# Substitutions in a minibinder against ribonuclease VapC

Target, ribonuclease VapC from unclassified Chloroflexota (possibly a single domain): MTSYFLDTSALVKHYRSEAGSKRVDAIFADAQSKIIISGLAIVEIASAFQRLKNQGDIDDAVLNHALDRFTADATGRLAVVSVDDESLHTARGLVLKHNLRTLDALQLTSAVKSKAQSPVFVAADDNLLAAAKAEGLVTLNPLEQSPTPPEAAPDSPPQ

Starting minibinder, 65 residues: SELERAFRRLARRMRRLVELVREAAENGLEKDPDMQKQIASAFRVYKKADATFERVKREARERAQ

The two are predicted to dock like this:
Amino acid sequence: MTSYFLDTSALVKHYRSEAGSKRVDAIFADAQSKIIISGLAIVEIASAFQRLKNQGDIDDAVLNHALDRFTADATGRLAVVSVDDESLHTARGLVLKHNLRTLDALQLTSAVKSKAQSPVFVAADDNLLAAAKAEGLVTLNPLEQSPTPPEAAPDSPPQ
Amino acid sequence: SELERAFRRLARRMRRLVELVREAAENGLEKDPDMQKQIASAFRVYKKADATFERVKREARERAQ
Repeated sequence: MTSYFLDTSALVKHYRSEAGSKRVDAIFADAQSKIIISGLAIVEIASAFQRLKNQGDIDDAVLNHALDRFTADATGRLAVVSVDDESLHTARGLVLKHNLRTLDALQLTSAVKSKAQSPVFVAADDNLLAAAKAEGLVTLNPLEQSPTPPEAAPDSPPQ
Repeated sequence: SELERAFRRLARRMRRLVELVREAAENGLEKDPDMQKQIASAFRVYKKADATFERVKREARERAQ
């Protein structure tokens, strides 16, 4: 079983076909994957689709369909990490340590809170990936060109 | 459904919190007392909605077992 933490920049790729979607879709297609998101992603994914609609790239029907699919996943398969008082404390430290925007620090905080599951941190933002790596997380950028499919490394030993 | 309604409430409360955090960052108001008060209030309301969603989601999973 491989655990993945998906930042919103990666998460949106499952609900809209774009660069990097193939790698994110492969994570969702693997029944052995544990997929973790921050509670912050609930709003960030809605904001991302609203921007696409405002730009004329999608219409209301496409936006609503994507959000319905996300809602089904968030109420079912996805593990949603709460943003609590501890999260705010940790995020402040990460802002100062890595010069992160507050919302990015909250995303990284949620992944750090899940560190006992050894998640691969998945994001399409180089600065955020660098901070995650510095915090000791394995990282994956779904936009990176690879001559091979996503790593098919053996699952972690059972716990 | 109860689960979907709890999720939608959670989404609304988180949206308000995120809007305030973004506004503070964009306008340099992170230390402004009125902004801090608004963020604290939005965070308390979010935490209540989050606790409800987690409870309802747990109960729905238990019923499906």

Nothing was measured at the bench; all structures and effects on binding were predictions.

The site on the target combined a largely nonpolar helical surface (Gly39, Leu40, Ile42, Val43, Phe70, Ala74, Thr75) with a strand and loop spanning Ala79 to Asp84. Asp85, Leu88, Arg92, Thr102 and Leu103 extended it. The binder laid two helices across this surface. Each round began from the parent sequence, meaning the best design up to that point.

## 1. p.Leu10Phe

By prediction, p.Leu10Phe left the binder holding the target less tightly. Leu10, in the binder's first helix, had rested against target Ile42, whereas the variant could not be placed reliably on the target. The larger, rigid ring may have been the wrong shape for that spot. Leucine was retained.

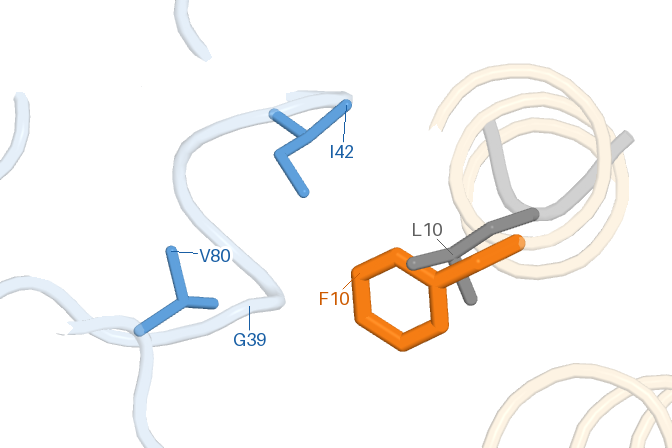
The p.Leu10Phe substitution beside target Gly39, Ile42 and Val80, with the old side chain gray, the new one orange and target residues blue. Only one of the repeated predictions is pictured each time, with dashes for its possible hydrogen bonds; the text counts only contacts that most of the models share.

## 2. p.Met14Ser and p.Lys47Thr

Next to the parent sequence, the variant carrying p.Met14Ser and p.Lys47Thr was predicted to bind worse. Met14 in the first helix had nestled among target Gly39, Leu40, Val43 and Val83, while Lys47 in the second had formed a salt bridge with target Asp85. No dependable complex emerged. Lost nonpolar packing, lost charge pairing or both could have been responsible, and the pair was discarded.

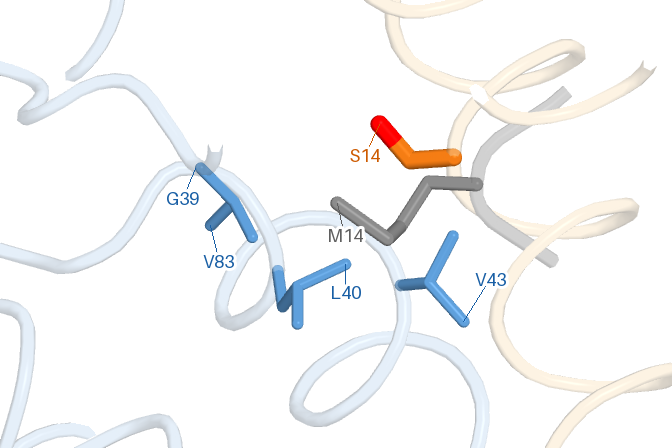
The p.Met14Ser substitution with target Gly39, Leu40, Val43 and Val83.

## 3. p.Met14Tyr

With the parent sequence as the baseline, p.Met14Tyr lowered the computed affinity. The binder's placement became uncertain. Methionine can bend to follow the surface between target Val43 and Val83, which a bulky, flat tyrosine probably could not do. Met14 stayed.

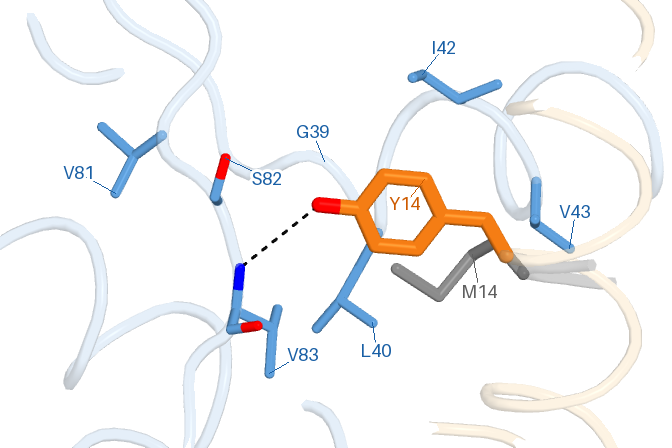
The p.Met14Tyr substitution amid target residues including Gly39, Val43 and Val83.

## 4. p.Met14Thr

What p.Met14Thr did to modelled binding was weaken it. No trustworthy arrangement was available to inspect, but threonine, being short, branched and partly polar, seemed unlikely to reach the nonpolar target residues that methionine had spanned. The substitution was dropped.

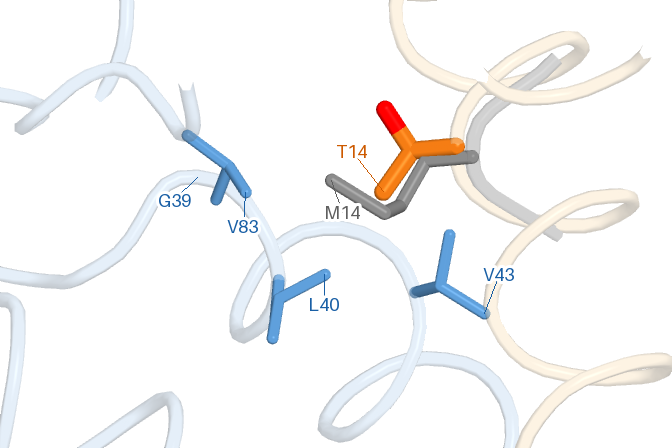
The p.Met14Thr substitution facing target Gly39, Leu40, Val43 and Val83.

## 5. p.Leu10Ile

The p.Leu10Ile substitution was expected to leave the binder less tightly bound. Leucine's contact with target Ile42 gave way to an uncertain complex, although the two side chains are isomers. Together with the phenylalanine result, this suggested that shape mattered here beyond hydrophobicity. The parent sequence stood.

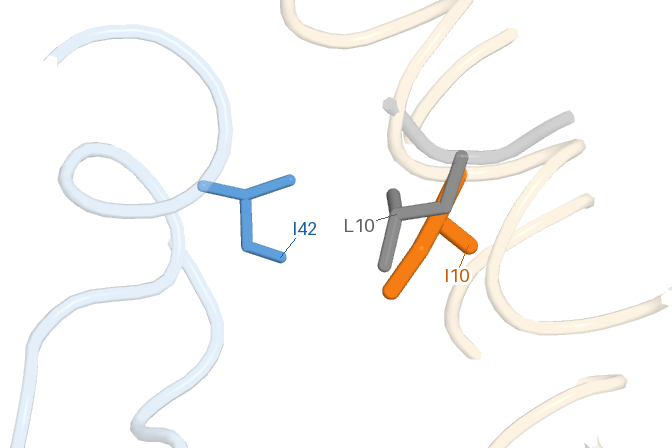
The p.Leu10Ile substitution next to target Ile42.

## 6. p.Tyr46Leu

Compared with the parent sequence, the p.Tyr46Leu variant was predicted to bind about equally well. In the second helix, leucine preserved tyrosine's packing against target Val83 but could not hydrogen-bond to that residue's backbone. Binder Val18 and Arg22 also lost contact with target Leu103, and binder Lys47 lost its salt bridge to target Asp85. The contacts did not explain why these losses cost so little. Tyrosine was kept.

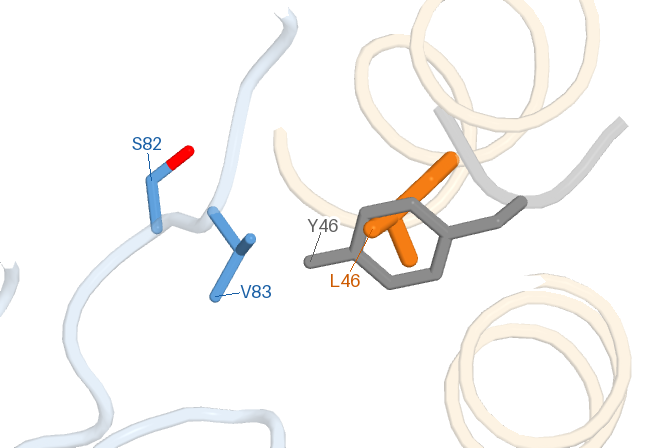
The p.Tyr46Leu substitution alongside target Ser82 and Val83.

## 7. p.Ala11Ile

Relative to the parent sequence, p.Ala11Ile reduced predicted affinity. Ala11, in the first helix, had only grazed target Ile42 and Val43, and the variant had no well-defined position on the target. The light contact may have reflected a gap too narrow for a branched side chain. Alanine remained.

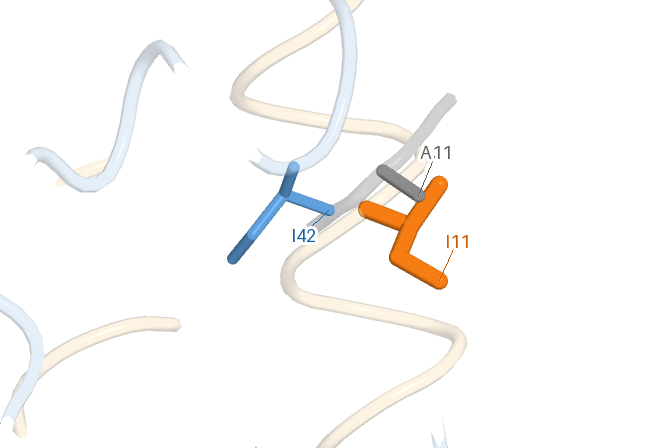
The p.Ala11Ile substitution near target Ile42.

## 8. p.Met14Gln

The computed effect of p.Met14Gln was to weaken binding, and it was set aside. Again the complex was unresolved. Glutamine approximates methionine's length and flexibility but would bring a polar amide toward target Leu40, Val43 and Val83. The replacements tried suggested that position 14 needed reach, pliability and nonpolar character together.

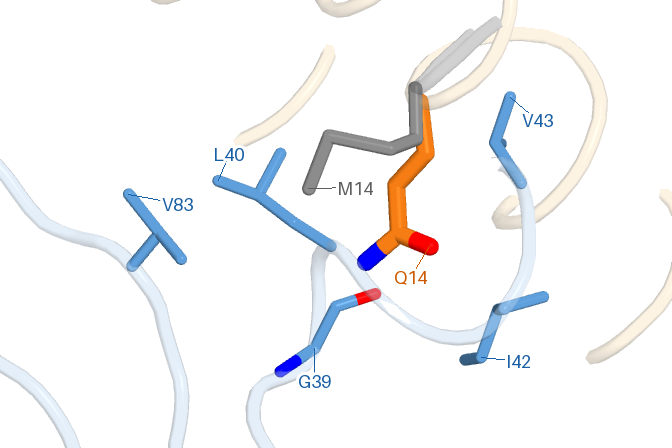
The p.Met14Gln substitution among target Gly39, Leu40, Ile42, Val43 and Val83.

## 9. p.Phe43Met

In the prediction, p.Phe43Met left the binder gripping the target more tightly. Methionine, in the second helix, met the same target residues as phenylalanine: Val83, Asp84, Asp85 and Leu88. Elsewhere, binder Val18 gained contact with target Leu40, while binder Arg22, Lys47 and Asp50 lost their respective interactions with target Leu103, Asp85 and Ser82. A flexible chain may have settled more comfortably, though the contacts alone did not account for the gain. This variant became the parent sequence.

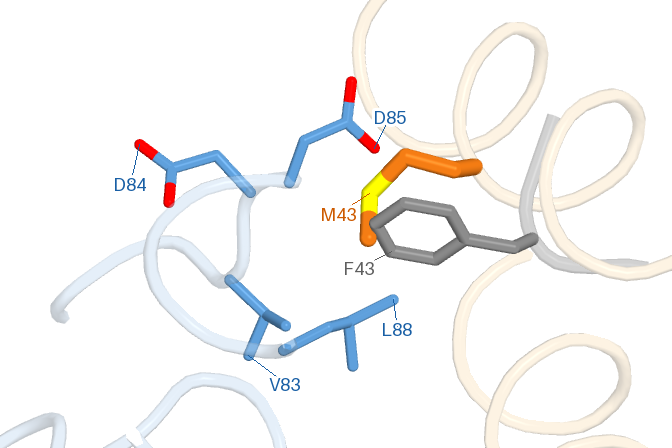
The p.Phe43Met substitution against target Val83, Asp84, Asp85 and Leu88.

## 10. p.Ile39Leu

Next to the new parent sequence, the p.Ile39Leu variant was modelled as binding better. Ile39, in the second helix, had just brushed target Leu88, and leucine made no consistent target contact, so the interface offered no explanation. Leucine's greater preference for helices may have helped indirectly. The substitution was carried forward.

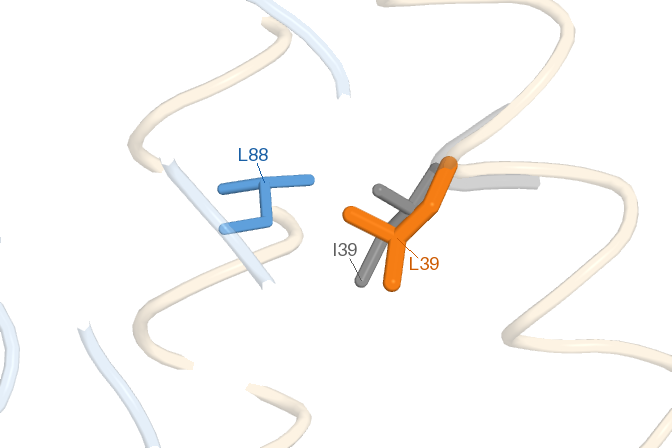
The p.Ile39Leu substitution with target Leu88.

## 11. p.Val21Ser

Against the parent sequence, p.Val21Ser sharply lowered predicted affinity. Val21, in the first helix, had lightly touched target Leu88, Thr102, Leu103 and Leu106; with serine, no credible complex was obtained. A small polar residue may have left this mostly hydrophobic patch poorly covered or loosened the binder's own packing. Valine was retained.

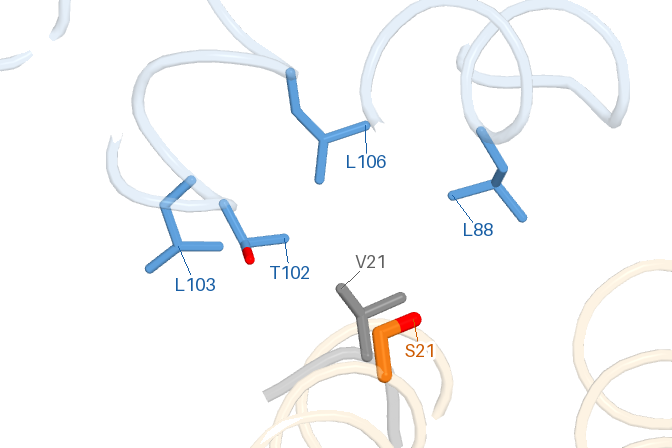
The p.Val21Ser substitution near target Leu88, Thr102, Leu103 and Leu106.

## 12. p.Phe53Ile

What p.Phe53Ile did to computed binding was weaken it greatly. The ring of Phe53, in the second helix, had lain against target Thr75, and the variant's orientation could not be established. Isoleucine presumably lacked the broad face needed to cover that surface or brace neighbouring binder residues. The substitution went no further.

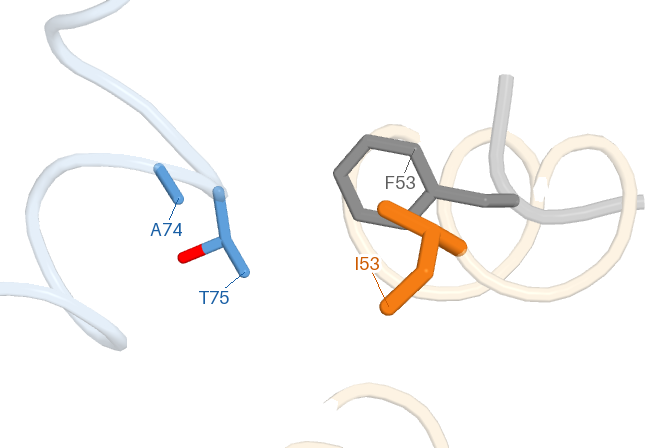
The p.Phe53Ile substitution beside target Ala74 and Thr75.

## 13. p.Lys31Asp

The p.Lys31Asp substitution was predicted to leave the binder far more tightly bound. Lys31, in the loop joining the binder's helices, had held a positive charge close to target Arg92. Aspartate formed a salt bridge with that arginine instead. Turning repulsion into attraction probably explained the size of the gain, and Asp31 entered the parent sequence.

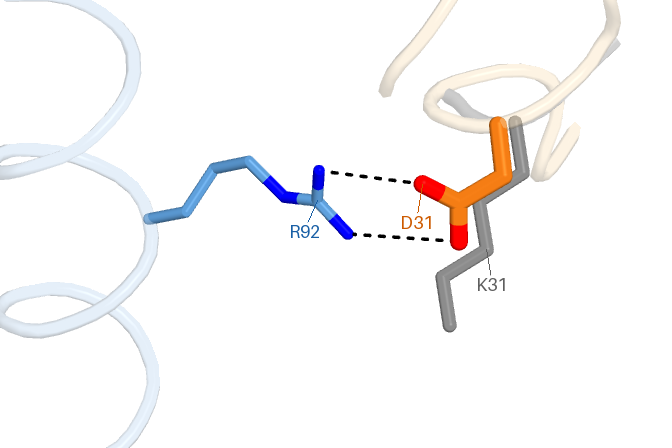
The p.Lys31Asp substitution opposite target Arg92.

## 14. p.Phe7Thr and p.Glu54Val

Beside the parent sequence, the variant with p.Phe7Thr and p.Glu54Val was expected to bind far worse. Phe7 in the first helix had nested against target Ile42, Phe70, Thr71, Ala74 and Thr75, whereas Glu54 in the second had scarcely reached target Val80. The variant could not be positioned with confidence. Losing the ring seemed the likelier cause, but neither substitution was tested alone. Both were dropped.

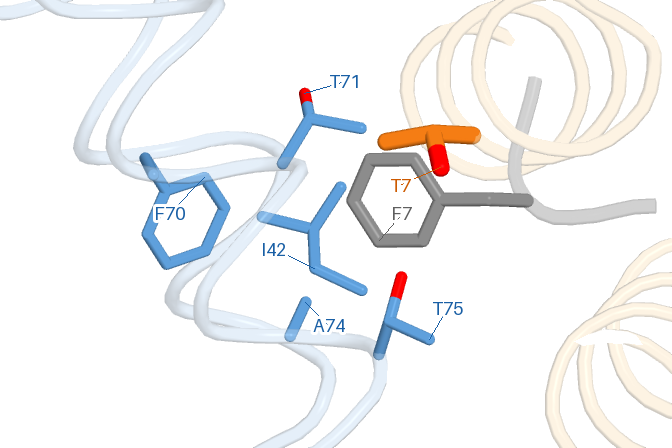
The p.Phe7Thr substitution among target Ile42, Phe70, Thr71, Ala74 and Thr75.

## 15. p.Arg61His

With the parent sequence as the reference, p.Arg61His kept predicted affinity near baseline. Arg61, late in the second helix, had donated a hydrogen bond to the backbone of target Gly76, while histidine found no lasting partner on the target. That peripheral bond apparently contributed little, perhaps because water competed for it. Arginine stayed.

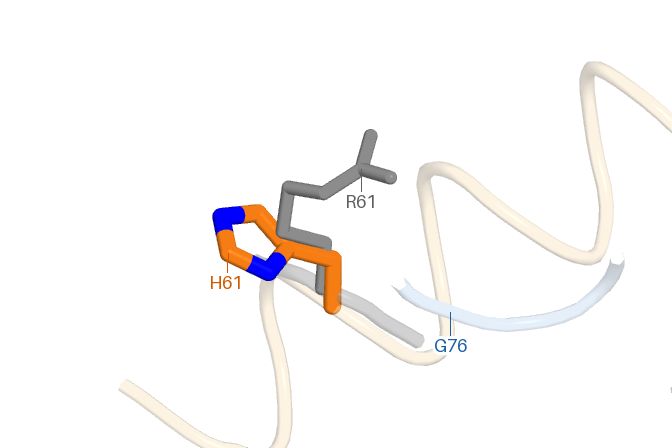
The p.Arg61His substitution with target Gly76.

## 16. p.Arg22Glu and p.Glu54Gln

The joint effect of p.Arg22Glu and p.Glu54Gln on modelled binding was to strengthen it. In the first helix, Glu22 leaned on target Leu103, as Arg22 had in the current parent sequence. Gln54 turned a glancing contact with target Val80 into a hydrogen bond to its backbone, and binder Phe53 gained packing against Val80 too. An amide can donate a hydrogen bond where a carboxylate cannot, which offered a plausible explanation, but the charge reversal at position 22 could also have contributed. Both were adopted.

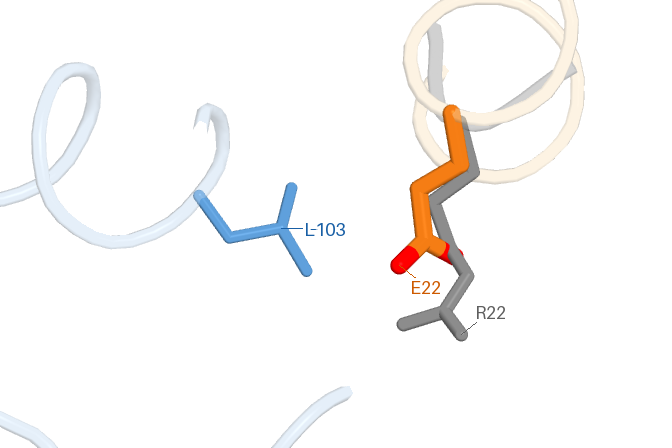
The p.Arg22Glu substitution next to target Leu103.

## 17. p.Glu30Tyr

By prediction, p.Glu30Tyr left the binder attached about as tightly as before. Glu30, in the binder's loop, had made only marginal contact with target Arg92, whereas tyrosine rested against it. The added packing may have been offset by losing a negative charge near the arginine. The parent sequence was unchanged.

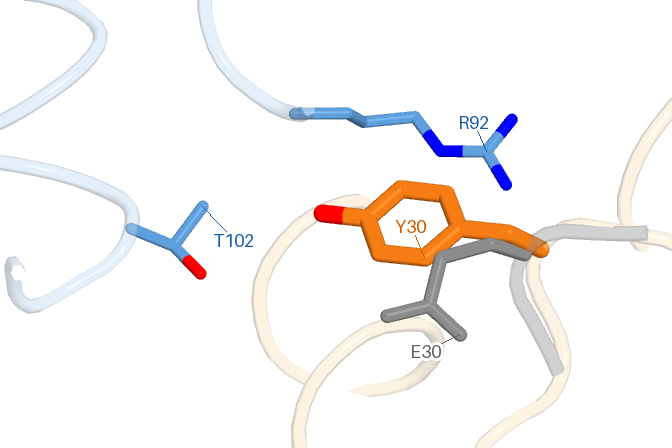
The p.Glu30Tyr substitution near target Arg92 and Thr102.

## Final design

The best design combined p.Arg22Glu, p.Lys31Asp, p.Ile39Leu, p.Phe43Met and p.Glu54Gln. It was predicted to bind far better than the starting minibinder, with a confidently modelled interface in which binder Lys47 again paired with target Asp85.

Final sequence: SELERAFRRLARRMRRLVELVEEAAENGLEDDPDMQKQLASAMRVYKKADATFQRVKREARERAQ

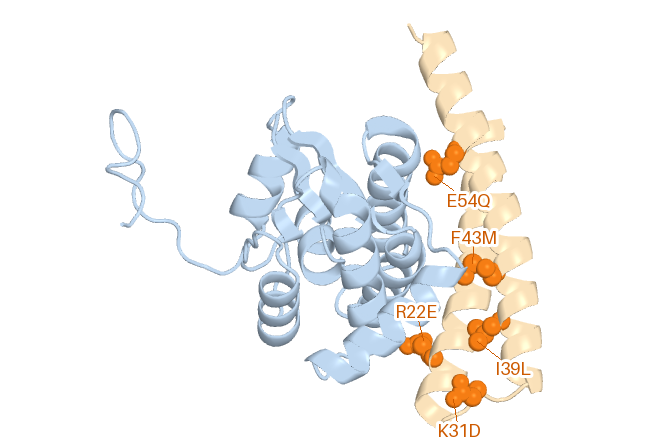
The whole final complex, with the target pale blue, the binder pale orange and side chains that differ from the start as orange spheres.

## What the target wanted from a binder

Along the binder's first helix, the predictions favored closely fitted nonpolar side chains: leucine at 10 against target Ile42, a small alanine at 11, flexible methionine at 14 between target Val43 and Val83, and valine at 21. They also favored phenylalanine at 53 and probably at 7, both against target Thr75, although position 7 was changed only as part of a pair. In the second helix, methionine was preferred to phenylalanine at 43, and leucine to isoleucine at 39.

Around this core, the predictions strongly favored an acidic residue at 31 facing target Arg92. Gln54, bonded to the backbone of target Val80, was favored in combination with Glu22. Binder Tyr46 and Lys57 also hydrogen-bonded to the target backbone, though Lys57 was never varied. Positions 30, 46 and 61 each tolerated the one replacement tried.

The changes to avoid, by these predictions, were shortening the nonpolar anchors or making them polar, adding bulk or different branching at positions 10, 11 and 14, and placing a positive charge beside target Arg92.